The target was the RNA polymerase sigma factor RpoE from Planctomycetia: MSQHQNDSREDRTETFLRLLTEHERKLGRYAMMLVPHAPDADEILQEAKLVMWRSFDQFETGTDFAAWSRKVVFHQVLKYRRQPSRKALPFCEETYQLLAGEASSGEEYFDRRRMALKSCLTKLTSEHQRILSLRYEEELSIERIAEEVERTAGAVYRLLSRIRRSLHECITGTLKMEAEL

The starting design was a 75-residue minibinder of three helices: MSEKIKKLVKQLKKEAEKFKKELPKDKEKALKEADRKAFSTFLILVYFVKDPKILKIIAKELFEIYDEIEKEIEK

The predicted pose of the binder on its target:
């Protein structure tokens, strides 16, 4: 192999891997915000990494890799949305474009929203936090959750409804107070 | 603001109609899927709707949309 060709490709590969390593954790959080189901978000991130590598020649070195890589992840979320429906996203492409324009803020904006959600979650009992985690993060059926927490399915359903209402009011109230200051 | 709220509500209704066509036939599973969809959608809105006043309105509309779907499933 020619020394110049191997060196140039190795230099680009090393540059890409360094940038990806530096940003990967933040990209994972970004994917989870768009697709709140860890296995799907992980799959999307892996596909986005492949697209980023194949498109890295188009990335202008020295510019904002975080913004560029977020755009790649965002496009992969839209592509995932178009797949057959077992894991459909809540929004069409037009809605995500409207929301992305509002959410062009930096990492601090997303961290504050994450903190508001976390703060409101800590106000729940540990049983209620567990039930919410089982439903949302692990995506268990209500029957499986009921078995796990030793309650009836009806009781779990009523608790989830109450938890959702409490979180809705807590989060919107917390964010409203922050906006007023 | 009002125009943005109308656009978001319209899109939420459009996505809810698509979701409704894909619901499982089992009534209990369909109700659980509707509940999960409503809540996961709300969490996305928390991250991506900057104005808390808009978020409150849109989230209320979201839960009303899926409450109606659940009523239709119960029939």
């Amino acid at each position: 192999m020619s020394q110049h060709q191997n060196d140039s490709r190795e230099d680009r590969t090393e540059t890409f891997l360094r940038l990806l390593t530096e940003h990967e954790r933040k990209l994972g959080r970004y994917a989870m915000m768009l697709v709140p189901h860890a296995p799907d978000a992980d799959e999307i991130l892996q596909e986005a990494k492949l697209v980023m590598w194949r498109s890295f020649d188009q990335f202008e070195t020295g510019t904002d890799f975080a913004a560029w890589s977020r755009k790649v992840v965002f496009h992969q979320v839209l592509k995932y949305r178009r797949q057959p429906s077992r894991k459909a996203l809540p929004f069409c492409e037009e809605t995500y474009q409207l929301l992305a324009g509002e959410a062009s803020s930096g990492e601090e904006y997303f961290d504050r929203r994450r903190m508001a959600l976390k703060s409101c979650l800590t106000k729940l009992t540990s049983e209620h936090q567990r039930i919410l985690s089982l439903r949302y993060e692990e995506e268990l059926s209500i029957e499986r959750i009921a078995e796990e927490v030793e309650r009836t399915a009806g009781a779990v359903y009523r608790l989830l409804s109450r938890i959702r209402r409490s979180l809705h009011e807590c989060i919107t109230g917390t964010l409203k107070m922050e906006a007023e200051l | 603001m009002s125009e943005k709220i109308k656009k978001l509500v319209k899109q939420l209704k459009k996505e809810a109609e698509k979701f409704k066509k894909e619901l499982p036939k089992d009534k209990e599973k369909a109700l659980k899927e509707a509940d999960r969809k409503a809540f996961s959608t709300f969490l996305i809105l928390v991250y991506f709707v900057k104005d808390p006043k808009i978020l409150k309105i849109i989230a209320k509309e979201l839960f009303e949309i899926y409450d109606e779907i659940e009523k239709e499933i119960e029939k």

The site was long and mostly helical. The binder's first helix lay near target F91 and E102, its second stretched from target R135 and R164 to F110 and R113, and its third ran beside target Y157, H168 and T172. Every structure and binding outcome here was computed, and none was measured.

The first variant swapped in R36→K and was predicted to bind about as well as the start, which remained the running best. In the binder's second helix, R36 had sat close to the like charge of target R135. Lysine kept the positive charge and only grazed that residue, with no evident benefit.

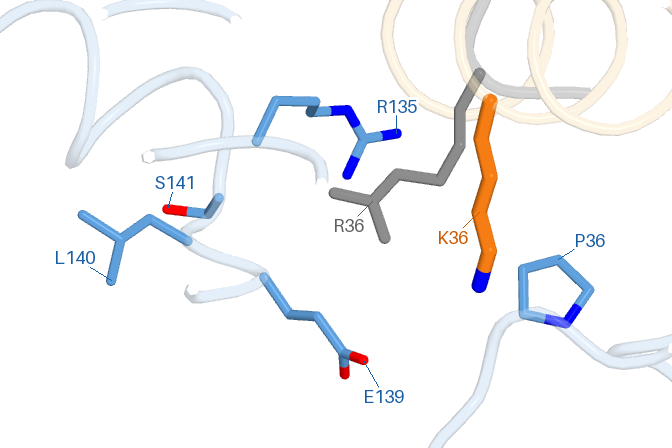
R36→K near target R135, with the old side chain in gray, the new one in orange and target residues in blue. Dashes in these pictures mark polar contacts in a single prediction; only those that persist from model to model count as bonds in the text.

The next variant combined E15→Y, F39→D and Y47→D, and the prediction classed it as affinity-reducing. Binder E15 had hydrogen-bonded to the backbone of target C92, F39 had rested against target Y136, R164 and L167, and Y47 against target M33, R113 and R114. No reliable pose emerged. Replacing packed rings with short acids may have been costly, but no single substitution could be blamed.

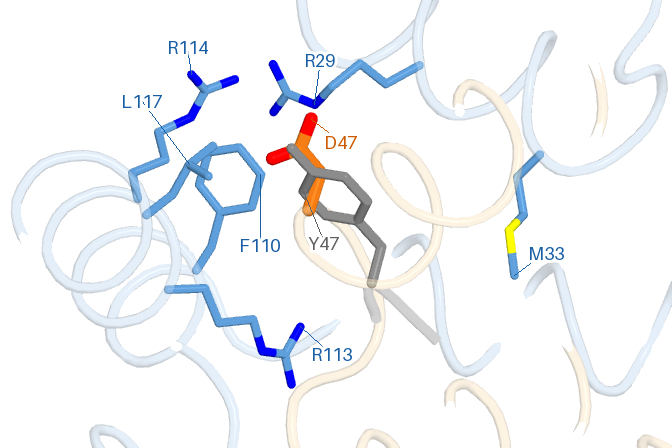
Y47→D with target M33, F110, R113 and R114.

F48→E, on its own, appeared to impair predicted binding. At the end of the binder's second helix, F48 had nestled against target L34, L99 and F110. The variant's placement was uncertain, but a carboxylate would presumably give up water there and get little back from such oily neighbors.

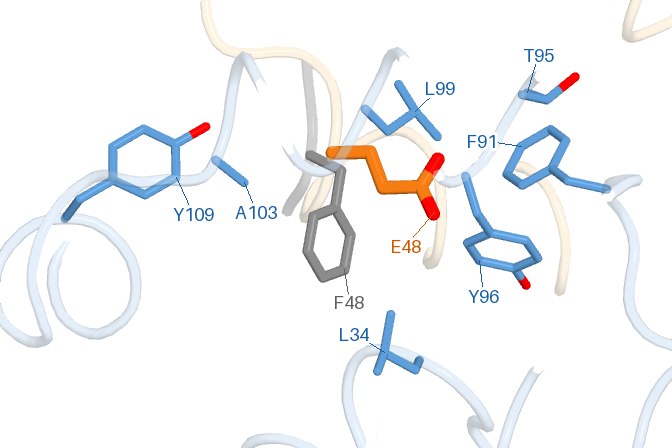
F48→E, laid onto the earlier design's pose, with target L34, F91 and L99.

In silico, the affinity of the L8→E variant declined relative to the running best. Binder L8, in the first helix, had only brushed target T95, L98 and L99, and the variant had no dependable pose. Such light contact hardly explained the loss, though a charge may have been unwelcome beside the target's leucines.

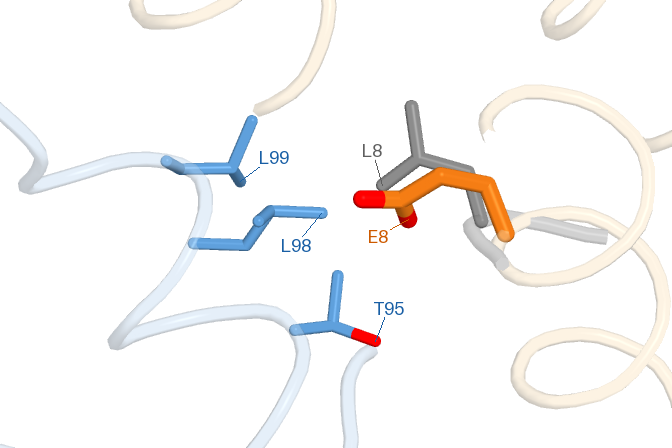
L8→E with target T95, L98 and L99.

Swapping in K4→F was predicted to leave a weaker binder. Near the start of the first helix, binder K4 had formed a salt bridge with target E102. Phenylalanine could not supply that pairing, a plausible cause, although the new complex was too uncertain to confirm it.

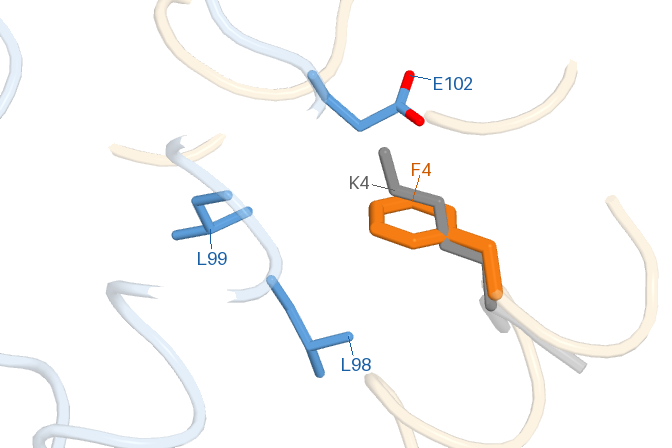
K4→F with target L98, L99 and E102.

Q11→M, R36→A and Y47→L together were classed as lowering computed affinity. Binder Q11 had skimmed target C92, E94 and T95, while R36 had faced target R135. Leucine at binder position 47 stayed hydrophobic but lacked the flat ring that had lain against target M33, R113 and R114. That might have mattered, but without a trustworthy pose the effects could not be separated.

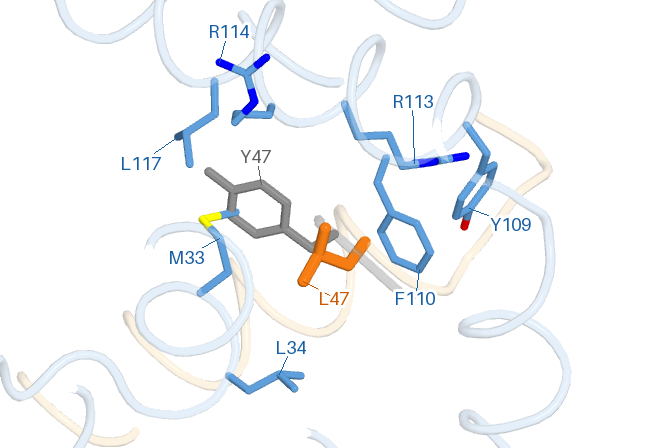
Y47→L with target M33, R113 and R114.

The combination of L31→F, Y47→F and E70→Q appeared to improve modelled binding greatly, and it became the running best. In the binder's second helix, L31 had made no lasting target contact, whereas F31 lay against target A153, G154 and Y157. Those first two residues have little or no side chain, which probably left room for a ring.

Binder F47 kept an aromatic face against target R113 and now met P36 and F110. In the third helix, binder Q70 traded a hydrogen bond to target Y157 for packing against Y157 and R158. The first helix also gained a hydrogen bond, from binder E15 to target T95. The credit belonged to the three substitutions jointly.

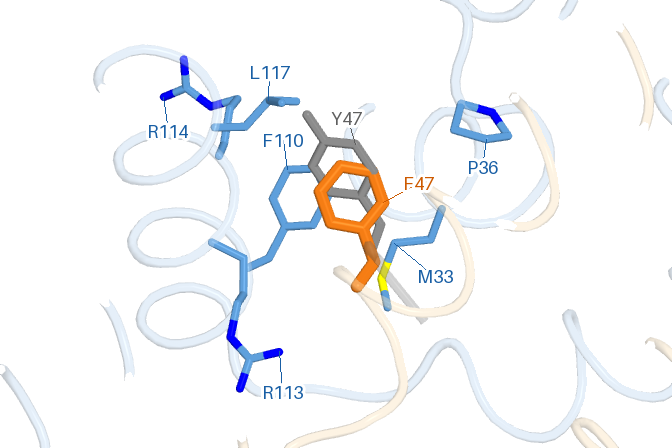
Y47→F with target P36, F110 and R113.

In silico, the affinity of E28→R was on par with this running best, so it was not kept. Binder E28, early in the second helix, had sat beside the like charge of target E143, and arginine turned that into a salt bridge. Perhaps water screened this pairing, or the loss of contact between binder F47 and target P36 offset it.

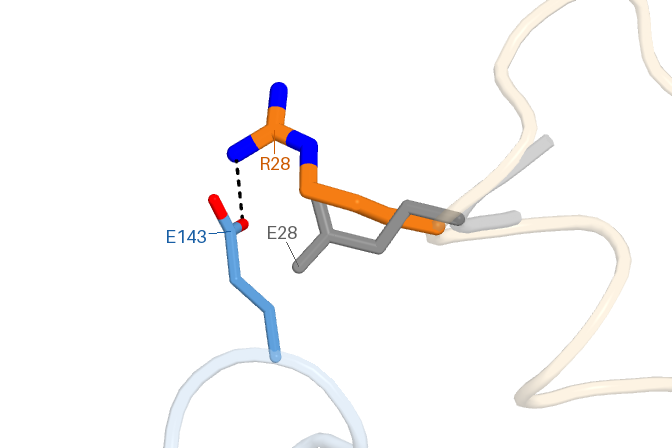
E28→R with target E143.

Introducing I44→L, F48→G and Q70→E was predicted to leave a much weaker binder. Binder L44 retained isoleucine's contacts with target F91 and L99 and added P36, while E70 exchanged its packing for a salt bridge to target R164. Binder F48 had covered target M33, L99, E102 and A103, but glycine offered only a backbone hydrogen bond to target Y109. Since glycine also destabilizes helices and F48→E had fared poorly, the missing ring was the likeliest cause, though unproven.

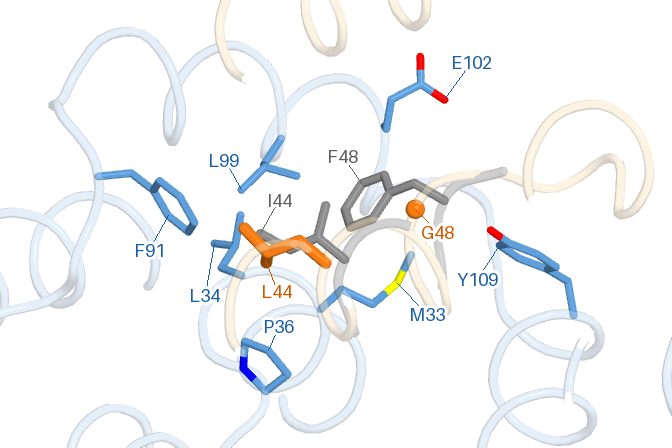
I44→L and F48→G with target M33, P36, F91 and L99.

For F31→K, the prediction was a large reduction in affinity. The binder's ring had covered target A153, G154 and Y157, and lysine, like the original leucine, found no stable contact. Some first-helix packing was lost too. This single substitution suggested that the patch favored a broad, nonpolar face over a flexible, charged chain.

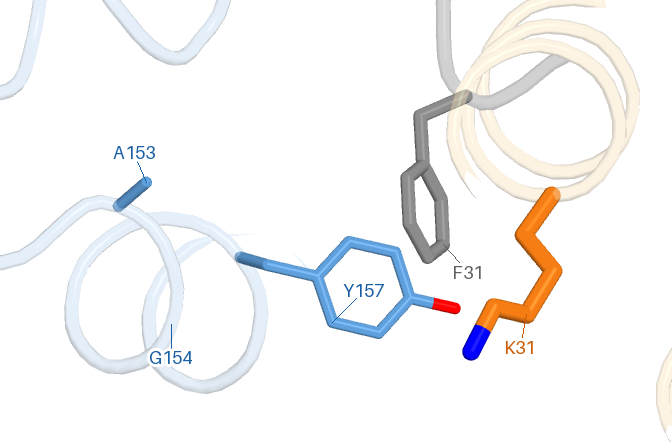
F31→K with target A153, G154 and Y157.

F39→Q with K50→P appeared to improve predicted binding, and both were carried into a new running best. Midway along the second helix, binder Q39 still leaned on target Y136 and hydrogen-bonded to R164, against which phenylalanine had simply packed. Binder F42 now packed against that arginine too. In the following loop, binder P50 lost a backbone hydrogen bond to target Y109 but kept its packing there and its backbone bond to R113. An amide suited to polar neighbors, a stiffer loop, or both may have helped.

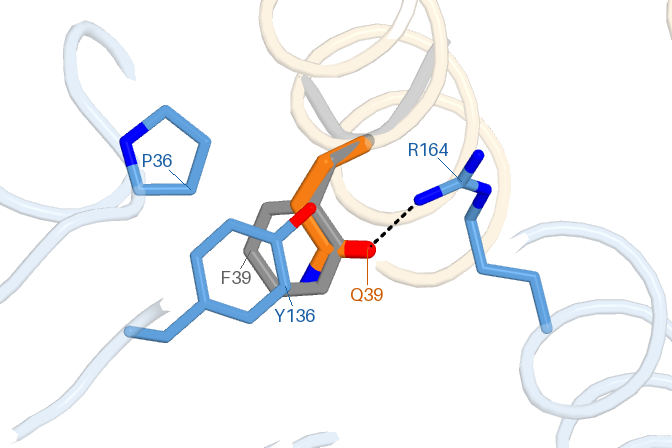
F39→Q with target Y136 and R164.

In silico, the affinity of the variant with E15→M and I44→S fell far below the running best. Binder E15 had hydrogen-bonded to target T95 and the C92 backbone, and I44 had packed against target F91 and L99. No credible pose was found. Methionine could not readily replace those bonds, and serine was small and polar, so either might have loosened the hold around target F91.

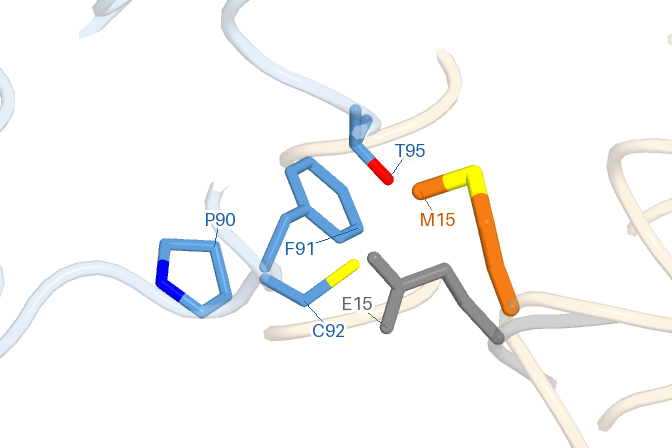
E15→M, laid onto the earlier design's pose, with target F91, C92 and T95.

Swapping in K32→E was predicted to give a stronger binder, and this became the running best. In the second helix, binder K32 had made only glancing contact with target R86, R135 and I142. Glutamate formed a salt bridge with target R135, packed against S141 and hydrogen-bonded to the I142 backbone. Removing a positive charge near arginines and engaging that backbone could both have contributed.

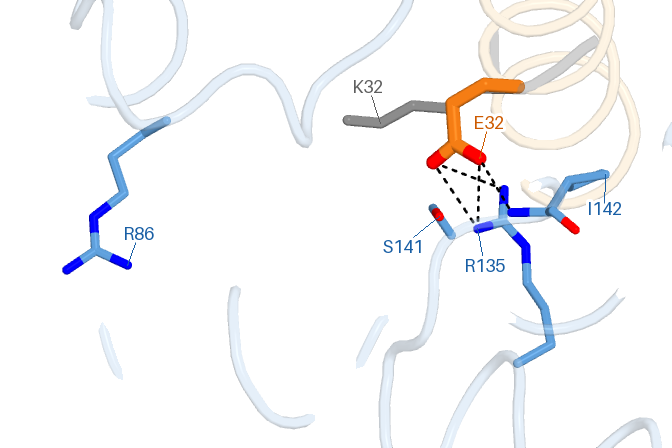
K32→E with target R135, S141 and I142.

L12→F with F63→K was classed as neutral for computed affinity and was not adopted. Binder F12 packed against target F91, as leucine had. In the third helix, binder K63 lost the ring's contact with target H168 and put a like charge beside R165, whose salt bridge to binder D67 disappeared. New packing elsewhere, including binder L8 against target L98, may have compensated.

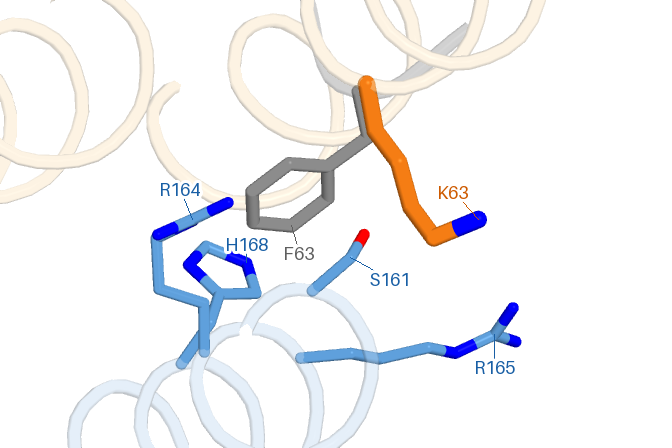
F63→K with target R165 and H168.

E32→T, P52→S and K53→N appeared to have little effect on predicted binding, so the running best stood. Binder T32 lacked the salt bridge but made a backbone hydrogen bond with target R135, and it kept the S141 contact and the bond to the I142 backbone. This suggested that a negative charge was not essential there. At the start of the third helix, binder S52 only skimmed target L175 and K176, where proline had packed, and N53 lost lysine's faint contact with K176.

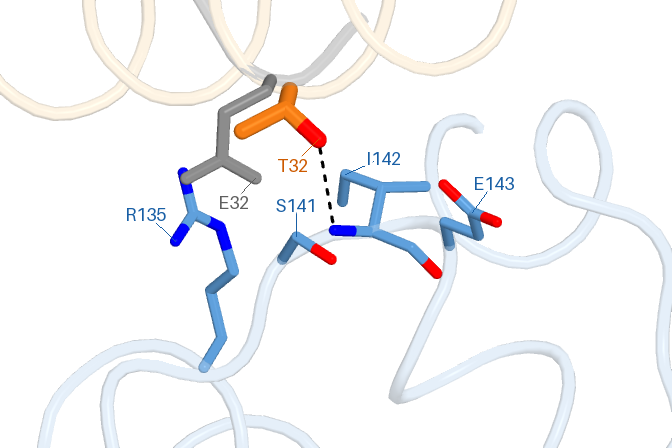
E32→T with target R135, S141 and I142.

The best design overall carried L31→F, K32→E, F39→Q, Y47→F, K50→P and E70→Q. It had a confidently modelled interface and was predicted to bind far better than the start.

Its sequence was: MSEKIKKLVKQLKKEAEKFKKELPKDKEKAFEEADRKAQSTFLILVFFVPDPKILKIIAKELFEIYDEIQKEIEK

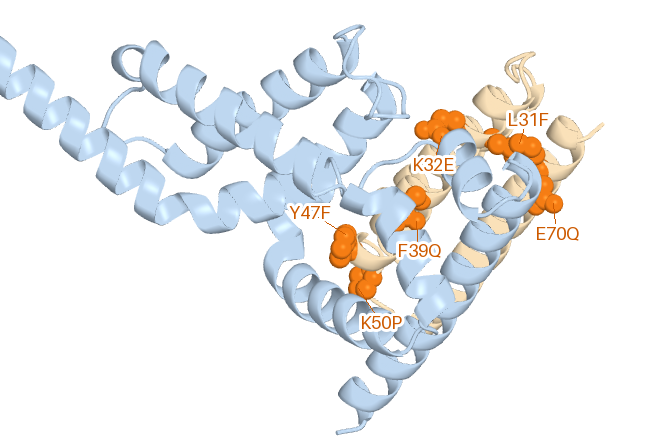
The final complex, with the target in pale blue, the binder in pale orange and side chains that differ from the start as orange spheres.

So what did this target want? The predictions favored aromatic rings at binder position 31, against target A153, G154 and Y157, and at position 48, against target M33 and L99. Less directly, they favored a ring at 47 beside target F110 and R113, and a hydrophobic side chain at 44 against target F91. In the binder's first helix, they supported keeping K4, L8 and the hydrogen-bonding E15.

Near target R135 and the I142 backbone, the predictions favored a hydrogen-bonding side chain at binder position 32, glutamate or apparently threonine, while binder D35 paired with target R135 and R164. Binder Q39, P50 and Q70 were favored too, but only tested alongside other substitutions. The changes to avoid were charges at binder positions 8, 31 and 48, and probably any shrinking of the packed side chains at 44, 47 and 48. A new salt bridge alone did not guarantee better predicted binding.